# A minibinder for a Rhodococcus isochorismatase-like protein

The target was the isochorismatase-like domain-containing protein from Rhodococcus sp. WMMA185.

Target sequence: MGTRAALIIIDLQVGYMAEAAGTGDVVQTIQALRAKAKATGVPVVFIQHEESGFGPGDLGWEIAFPVSVDETVVRKRSADSFLDTDLEERLHALGVKSIVVTGYSTEYCVDSTARSALSLGFDVVIVADGHMTSVSTDGSSALTADQVVRHHNNIFGTITYAGRSCTVVPASELTF

Starting binder: GRTAREWFEILMQIARTYNADPESIAELEELFEEILDEAEESGDGDEDEAARRMLRAVMDLLEALQ

Structure prediction before any mutation:
């Protein structure tokens, strides 16, 4: 059965973790998956977002835990981790056919990256409890964070892309 | 930007999320308080430098756990 998977950890950066306070369970879930990936030889790729005023030299831009020398970092300047980056080339060089998607945020970079991966021909696994959002209640959305996460999991569990798969799997049921 | 105390709270939350060892967390918190005290005593008041020192301490702790 062996598939060539990679674990993708999107935008787990110090400043974003400050905005998503109260999501410690999701971060712990991502770290447990990272440990599983490393133990089984599955590549781990961190996506690091940057833009004007949010980049090298800004403490909030830093990835929120030490990246090992055998892990890859891909920087991006849009919601789509593939757009104008070398992510696709790196995944192909690693022989990857499937990406396991985690990180921040559910309705932006996670969503955009998952859809881009599907369009490019990758199989996608969304980790049901491995992504998070900082949806505000100040009138920016009528939905709670839990509602946004559940809604997007339902979309990705039912969406159809011909010739590749999109599935939603709880971390506890995921094997590499 | 954020004050050094605000960064203190964010960085302690990150450390607690990744490290369940209460002795290491307590030592880190004491180090953070020392960093803040030193910044105040030096008179340079560099919030950003204090925050970078605290981040380095968190990353050193997390790296030791890998």
């Amino acid at each position: 059965m062996g598939t060539r998977a990679a674990l993708i950890i999107i935008d787990l950066q110090v400043g974003y973790m400050a905005e998503a306070a109260g999501t410690g369970d999701v971060v712990q879930t991502i770290q447990a998956l990272r440990a599983k990936a490393k133990a089984t030889g599955v590549p781990v790729v961190f996506i690091q977002h940057e833009e004007s005023g949010f980049g090298p030299g800004d403490l909030g831009w830093e990835i929120a835990f030490p990246v090992s020398v055998d892990e890859t970092v891909v920087r991006k300047r849009s919601a789509d981790s593939f757009l104008d980056t070398d992510l696709e080339e790196r995944l192909h060089a690693l022989g990857v056919k499937s990406i396991v998607v985690t990180g921040y945020s559910t309705e932006y970079c996670v969503d955009s990256t998952a859809r881009s991966a599907l369009s490019l021909g990758f199989d996608v696994v969304i980790v049901a409890d491995g992504h998070m959002t900082s949806v505000s209640t100040d009138g920016s959305s009528a939905l709670t964070a839990d509602q946004v996460v559940r809604h997007h999991n339902n979309i990705f569990g039912t969406i159809t892309y011909a010739g590749r798969s999109c599935t939603v799997v709880p971390a506890s049921e995921l094997t590499f | 930007g954020r004050t050094a105390r605000e960064w203190f709270e964010i960085l302690m939350q990150i450390a607690r999320t990744y490290n369940a060892d209460p002795e290491s967390i307590a030592e880190l918190e004491e180090l953070f308080e020392e960093i803040l005290d030193e910044a105040e005593e030096s008179g340079d008041g560099d919030e950003d430098e204090a925050a970078r020192r605290m981040l380095r301490a968190v990353m050193d702790l997390l790296e030791a756990l890998q």

Every structure here came from a model, and every effect on binding was predicted from those structures rather than measured.

## Helix 3 near target Leu59, and the end of helix 1

We began on the binder's helix 3 with Leu55→Val, a far poorer predicted binder than the starting design. Leucine had rested against the target's Leu59 and Glu62, whereas valine reached only Leu59. The binder also shifted, parting its Ile14 from target Val14 and its Met59 from target Pro66. Valine was probably too short for this spot, and the starting design remained our baseline.

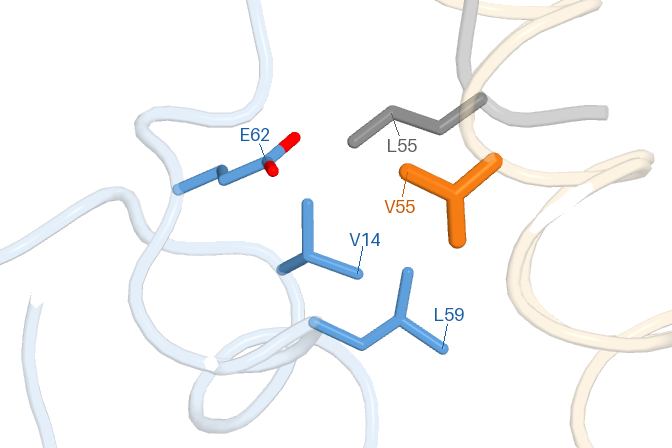
Leu55→Val near target Val14, Leu59 and Glu62, with the old side chain in gray, the new one in orange and the target's residues in blue. Each close-up shows one of several predicted models, with close polar atoms joined by dashes; the text follows the consensus of the predictions, so the two can differ.

Thr17→Ser, at the end of helix 1, was expected to help. Threonine had lain against the target's Gly24 and Val27. Serine gave up that packing but kept the backbone hydrogen bond to target Gln28. Meanwhile, binder Asn19 settled against Gln28, and binder Gln66 formed a hydrogen bond to target Arg34. Removing a methyl group may have let this end of the helix sit more comfortably. The mutant became the baseline.

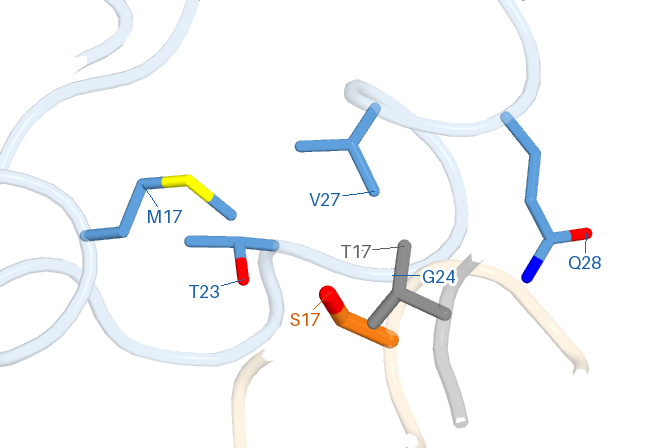
Thr17→Ser with target Met17, Thr23, Gly24, Val27 and Gln28.

Back on helix 3, Leu55→Tyr made the design more likely to bind, by the model. Tyrosine retained leucine's contacts with target Leu59 and Glu62, extended to Val14, and hydrogen-bonded to the backbone of Ile63. Binder Ile14 also picked up target Ala64, although binder Tyr18 let go of target Met17 and binder Arg52 of target Leu59. The site seemed to suit a long ring that could cover nonpolar surface and present a hydroxyl to the backbone. We carried Tyr55 forward alongside Ser17.

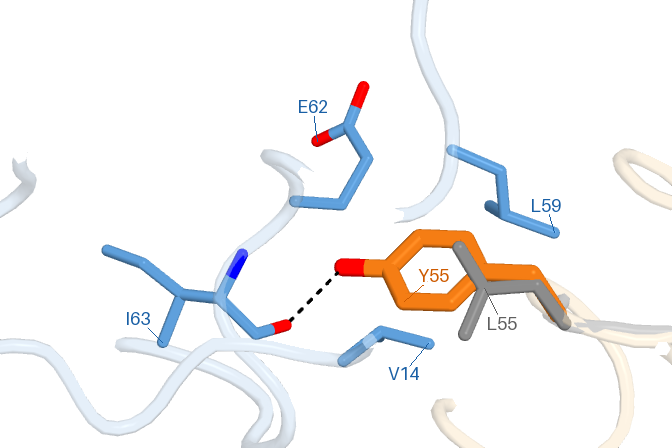
Leu55→Tyr with target Val14, Leu59, Glu62 and Ile63.

One helical turn away, Arg52→Tyr was expected to make little difference. Arginine had only grazed the target's Gly57. Tyrosine packed against Gly57, Leu59 and Glu62, with hydrogen bonds to Glu62 and the Leu59 backbone, and binder Gln66 met target Phe65. The interface looked richer, yet the prediction hardly moved, for reasons the contacts did not reveal. The baseline kept its arginine.

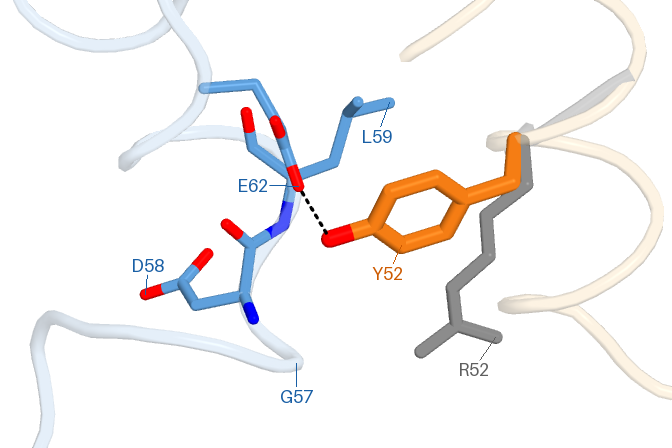
Arg52→Tyr with target Gly57, Asp58, Leu59 and Glu62.

## The nonpolar faces of helices 1 and 3

Ile10→Phe, on helix 1, was expected to hurt badly. Isoleucine had leaned on the target's Ala18, and the ring spread onto Val14 and Met17 as well. Binder Arg52 gained a salt bridge to target Glu62, and binder Gln66 a hydrogen bond to the target's Pro66 backbone, but binder Ile14 lost target Ala64. Perhaps the bulky ring disturbed the way the helix sat. We stayed with isoleucine.

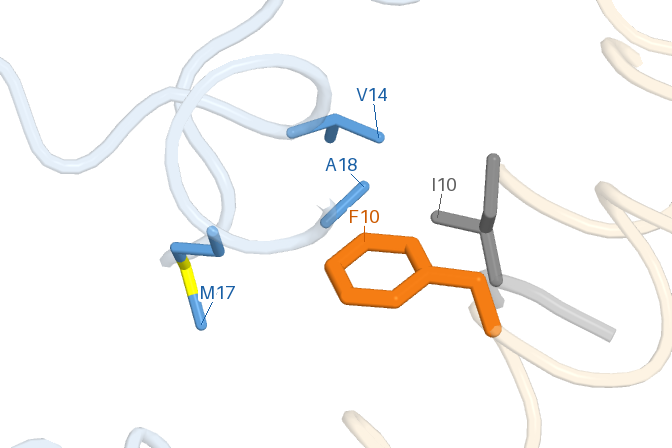
Ile10→Phe with target Val14, Met17 and Ala18.

With Met59→Tyr, on helix 3, the design was much less likely to bind, by the model. Methionine had stretched along the target loop formed by Ala64, Phe65 and Pro66, while tyrosine met only Pro66. Binder Ser17 gained target Val27, but binder Tyr18 lost its hydrogen bond to the Ala64 backbone. A rigid ring apparently could not follow the loop as a flexible chain did, and the baseline stood.

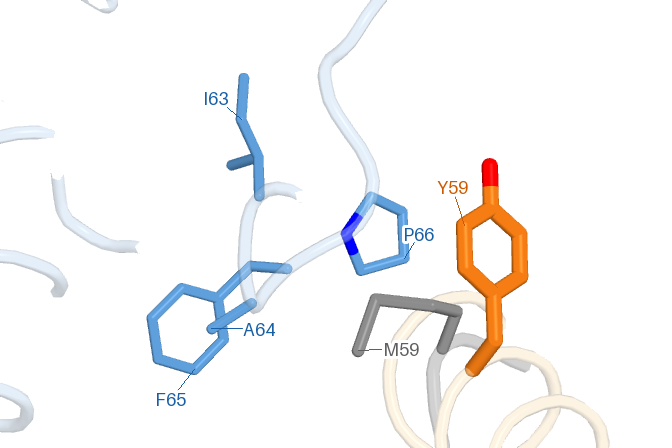
Met59→Tyr with target Ile63, Ala64, Phe65 and Pro66.

Trp7→Ala, early in helix 1, gave about as good a predicted binder as the baseline. Tryptophan had covered the target's Val14, Leu59 and Gly60, and alanine merely brushed Leu59. However, binder Leu11 now packed against both Val14 and Leu59, and binder Arg2 formed a salt bridge with target Asp58. Those neighbours may have made up for the missing ring. With no clear gain, tryptophan stayed.

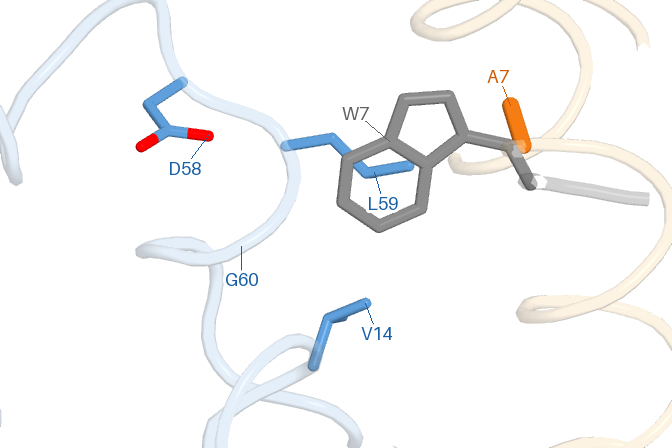
Trp7→Ala with target Val14, Asp58, Leu59 and Gly60.

At the same position, Trp7→Leu gave a far poorer predicted binder. Leucine held on to target Leu59 but missed Val14 and Gly60, and the only new packing lay further along the helix, between binder Ser17 and target Gly24 and Val27. Lost bulk alone could not be the reason, since alanine had been tolerated. Possibly leucine was too small to replace the ring yet too large to let Leu11 move in. We set it aside.

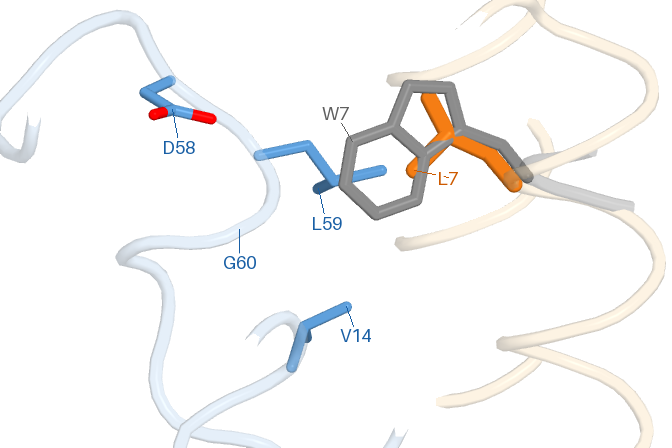
Trp7→Leu with target Val14, Asp58, Leu59 and Gly60.

For Met59→Ala, the model made binding much less likely. Methionine's packing along target Ala64, Phe65 and Pro66 shrank to a glancing contact with Pro66. Binder Tyr18 lost both target Val27 and its hydrogen bond to Ala64, and binder Asn19 left target Gln28. New contacts from binder Ile14 to target Phe65 and binder Ser17 to target Val27 evidently did not compensate. Methionine, which we retained, seemed to help position the neighbouring helix too.

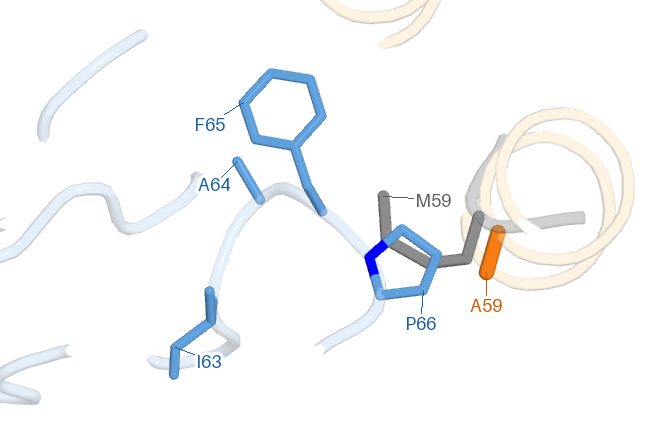
Met59→Ala with target Ile63, Ala64, Phe65 and Pro66.

## The binder's loop and tail

Gln66→Ser, at the binder's C-terminus, was expected neither to help nor to hurt. In the current baseline, glutamine only skimmed the target's Gln31, Arg34 and Phe65, and serine made no lasting contact. Elsewhere, binder Arg52 paired with target Glu62. The tail probably contributed little, and we left it as it was.

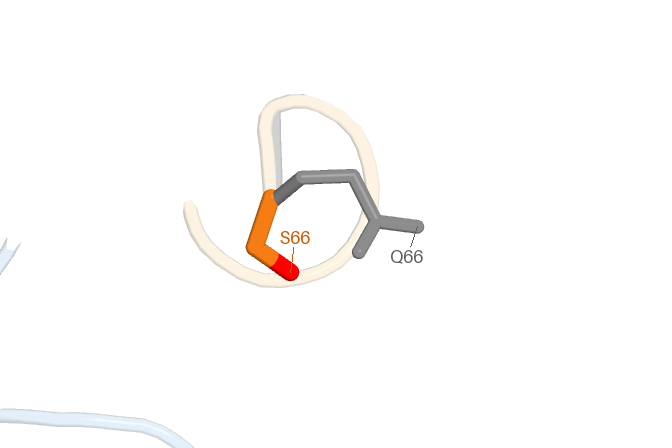
Gln66→Ser, with no target residue close enough to be drawn.

In the loop after helix 1, Asn19→Met produced a poorer predicted binder. Asparagine had rested against the target's Gln28, while methionine found no steady partner. The binder's Ser17, Tyr18 and Gln66 gained packing on target Val27, Ala64 and Phe65, respectively, without rescuing the prediction. A short polar residue may have suited both the turn and the glutamine facing it, so asparagine remained.

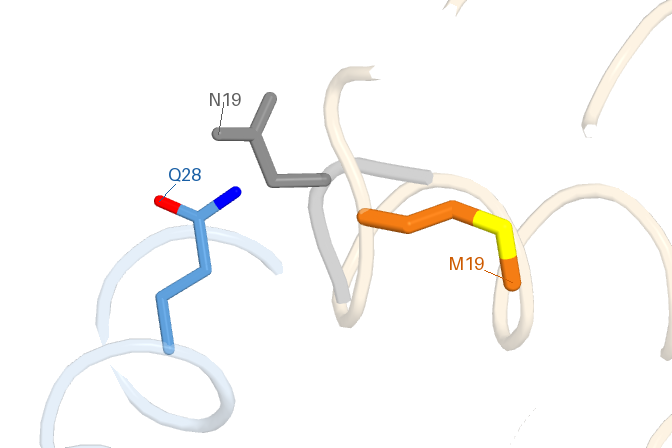
Asn19→Met with target Gln28.

## Around target Val14

Ile14→His, in the binder's helix 1, was expected to hurt. Isoleucine had nestled among the target's Val14, Met17 and Ala64. Histidine kept Ala64 and hydrogen-bonded to its backbone, but lost Val14 and Met17. Binder Arg52 again formed its salt bridge to target Glu62. Trading nonpolar packing for a hydrogen bond appeared to be a bad exchange here, and the baseline was unchanged.

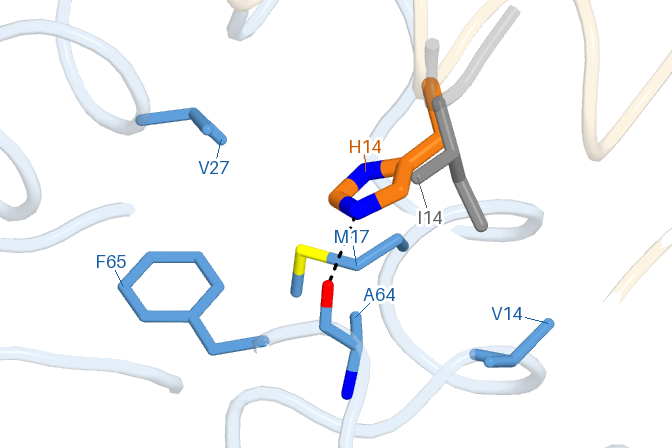
Ile14→His with target Val14, Met17, Val27, Ala64 and Phe65.

Tyr55→Ile, on helix 3, left the design far less likely to bind, by the model. Isoleucine touched only target Leu59, giving up Val14, Glu62 and the hydrogen bond to Ile63. Binder Arg52 returned to target Leu59, but the binder's Ile14, Asn19 and Met59 lost target Ala64, Gln28 and Phe65, respectively. Isoleucine is as large as leucine but, like valine, branches next to the backbone, so shape and reach probably mattered more than greasiness. Tyrosine stayed.

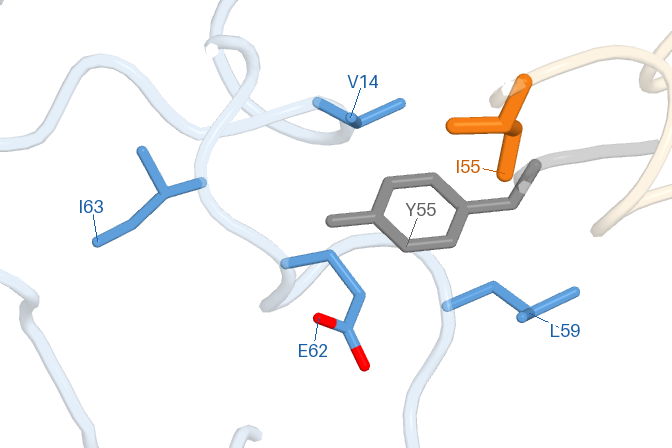
Tyr55→Ile with target Val14, Leu59, Glu62 and Ile63.

Leu11→Asn, on helix 1, was a poorer predicted binder. Leucine had been in only light contact with the target's Val14 and Leu59. Asparagine just grazed Leu59, and binder Trp7 slipped off target Gly60. Leucine may have been supporting the tryptophan, or the helix itself, since asparagine is a weak helix former. We did not adopt the substitution.

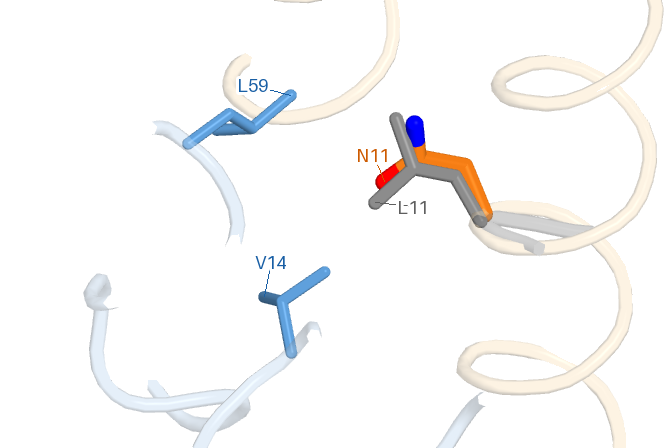
Leu11→Asn with target Val14 and Leu59.

Next door, Ile10→Val left the design about as likely to bind, by the model. Valine sat against the target's Ala18 just as isoleucine had, and no other contact changed. A compact nonpolar side chain seemed sufficient here, though the baseline kept isoleucine.

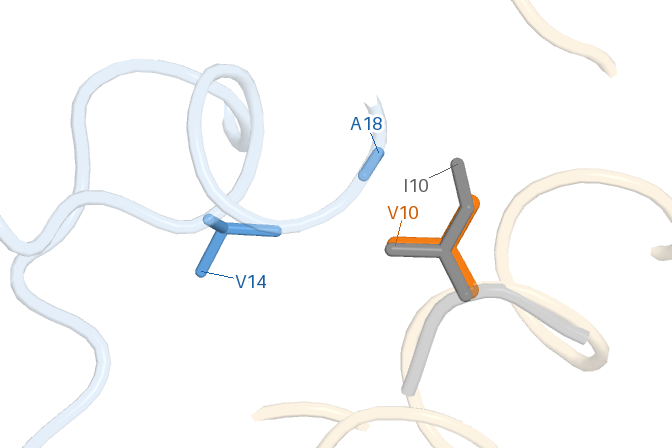
Ile10→Val with target Val14 and Ala18.

## From target Ala18 across to Pro66

Trp7→His was expected to hurt a great deal. The smaller, more polar ring still met target Val14 and Leu59 but lost Gly60, and contacts changed all along helix 1. The binder's Ile10, Leu11 and Ile14 gained target Met17, Val14 and Phe65, respectively. At the same time, binder Ile14 left target Val14, binder Ser17 lost its hydrogen bond to target Gln28, and binder Tyr18 left target Val27. Like leucine, histidine may have half filled the site without letting Leu11 fully take over. We kept tryptophan.

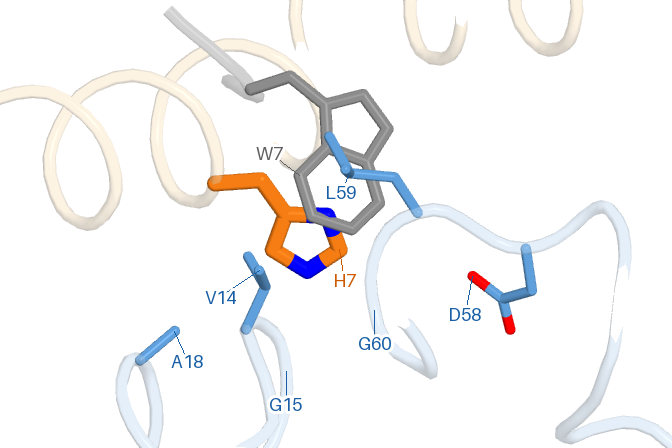
Trp7→His with target Val14, Gly15, Ala18, Asp58, Leu59 and Gly60.

Ile10→Glu yielded a much poorer predicted binder. Glutamate packed against the target's Ala18 as isoleucine had, so the contacts alone did not account for the drop. One plausible cost was placing a charge against nonpolar surface with nothing to pair with it. The baseline again stood.

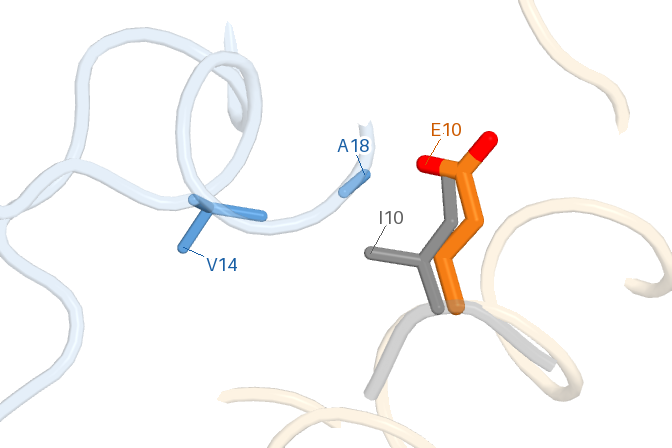
Ile10→Glu with target Val14 and Ala18.

On helix 3, Met59→Glu was expected to hurt severely. Glutamate lost methionine's hold on target Ala64 and Phe65 and scarcely reached Pro66. Binder Ser17 gained target Val27, while binder Tyr18 lost it and binder Trp7 lost target Gly60. Together with tyrosine and alanine, this suggested that the loop needed length, flexibility and nonpolar character all at once. Methionine stayed.

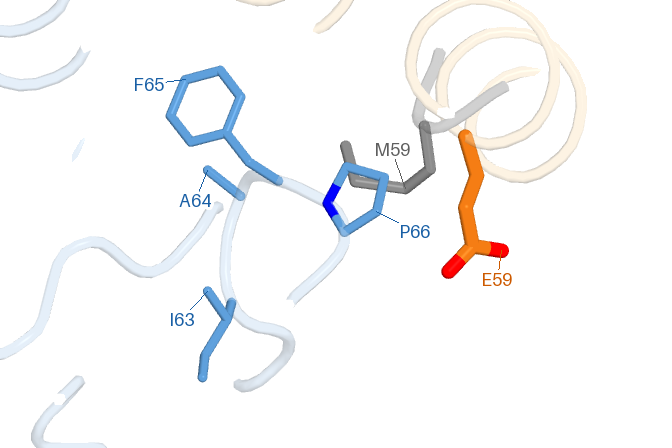
Met59→Glu with target Ile63, Ala64, Phe65 and Pro66.

## What the target wants from a binder

The best design overall was Thr17→Ser/Leu55→Tyr, a far better predicted binder than the starting sequence, with a confidently modelled interface.

Final binder: GRTAREWFEILMQIARSYNADPESIAELEELFEEILDEAEESGDGDEDEAARRMYRAVMDLLEALQ

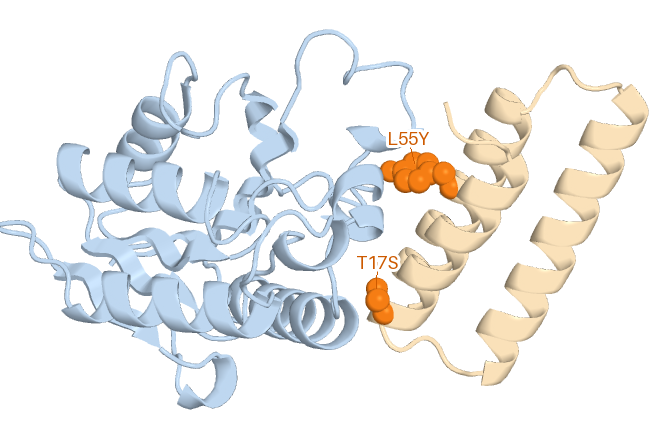
The whole final complex, with the target in pale blue, the binder in pale orange and the side chains that differ from the start as orange spheres.

The predictions favored a binder that covered the target's nonpolar surface around Val14, Met17 and Leu59 and followed its loop from Glu62 to Pro66. On the binder's helix 3, that meant tyrosine at position 55, with a ring for packing and a hydroxyl for the target backbone, and a flexible methionine at 59. On helix 1, they favored a compact nonpolar residue at 10 and retaining Leu11 and Ile14. Position 7 accepted tryptophan or, apparently with help from its neighbours, alanine.

Near target Gln28, the model preferred small polar residues, serine at binder position 17 and asparagine at 19. Between them, Tyr18 packed against target Val27, Gln31 and Phe65 and hydrogen-bonded to the Ala64 backbone, although it was never varied. Binder positions 52 and 66 were indifferent to the substitutions tried.

The predictions argued against valine or isoleucine at binder position 55, leucine or histidine at 7, a ring or a negative charge at 10 or 59, alanine at 59, and polar replacements at 11 and 14. Extra contacts alone were no guarantee of better predicted binding. What this target seemed to reward was a side chain that fitted its own site while leaving the rest of the binder well seated.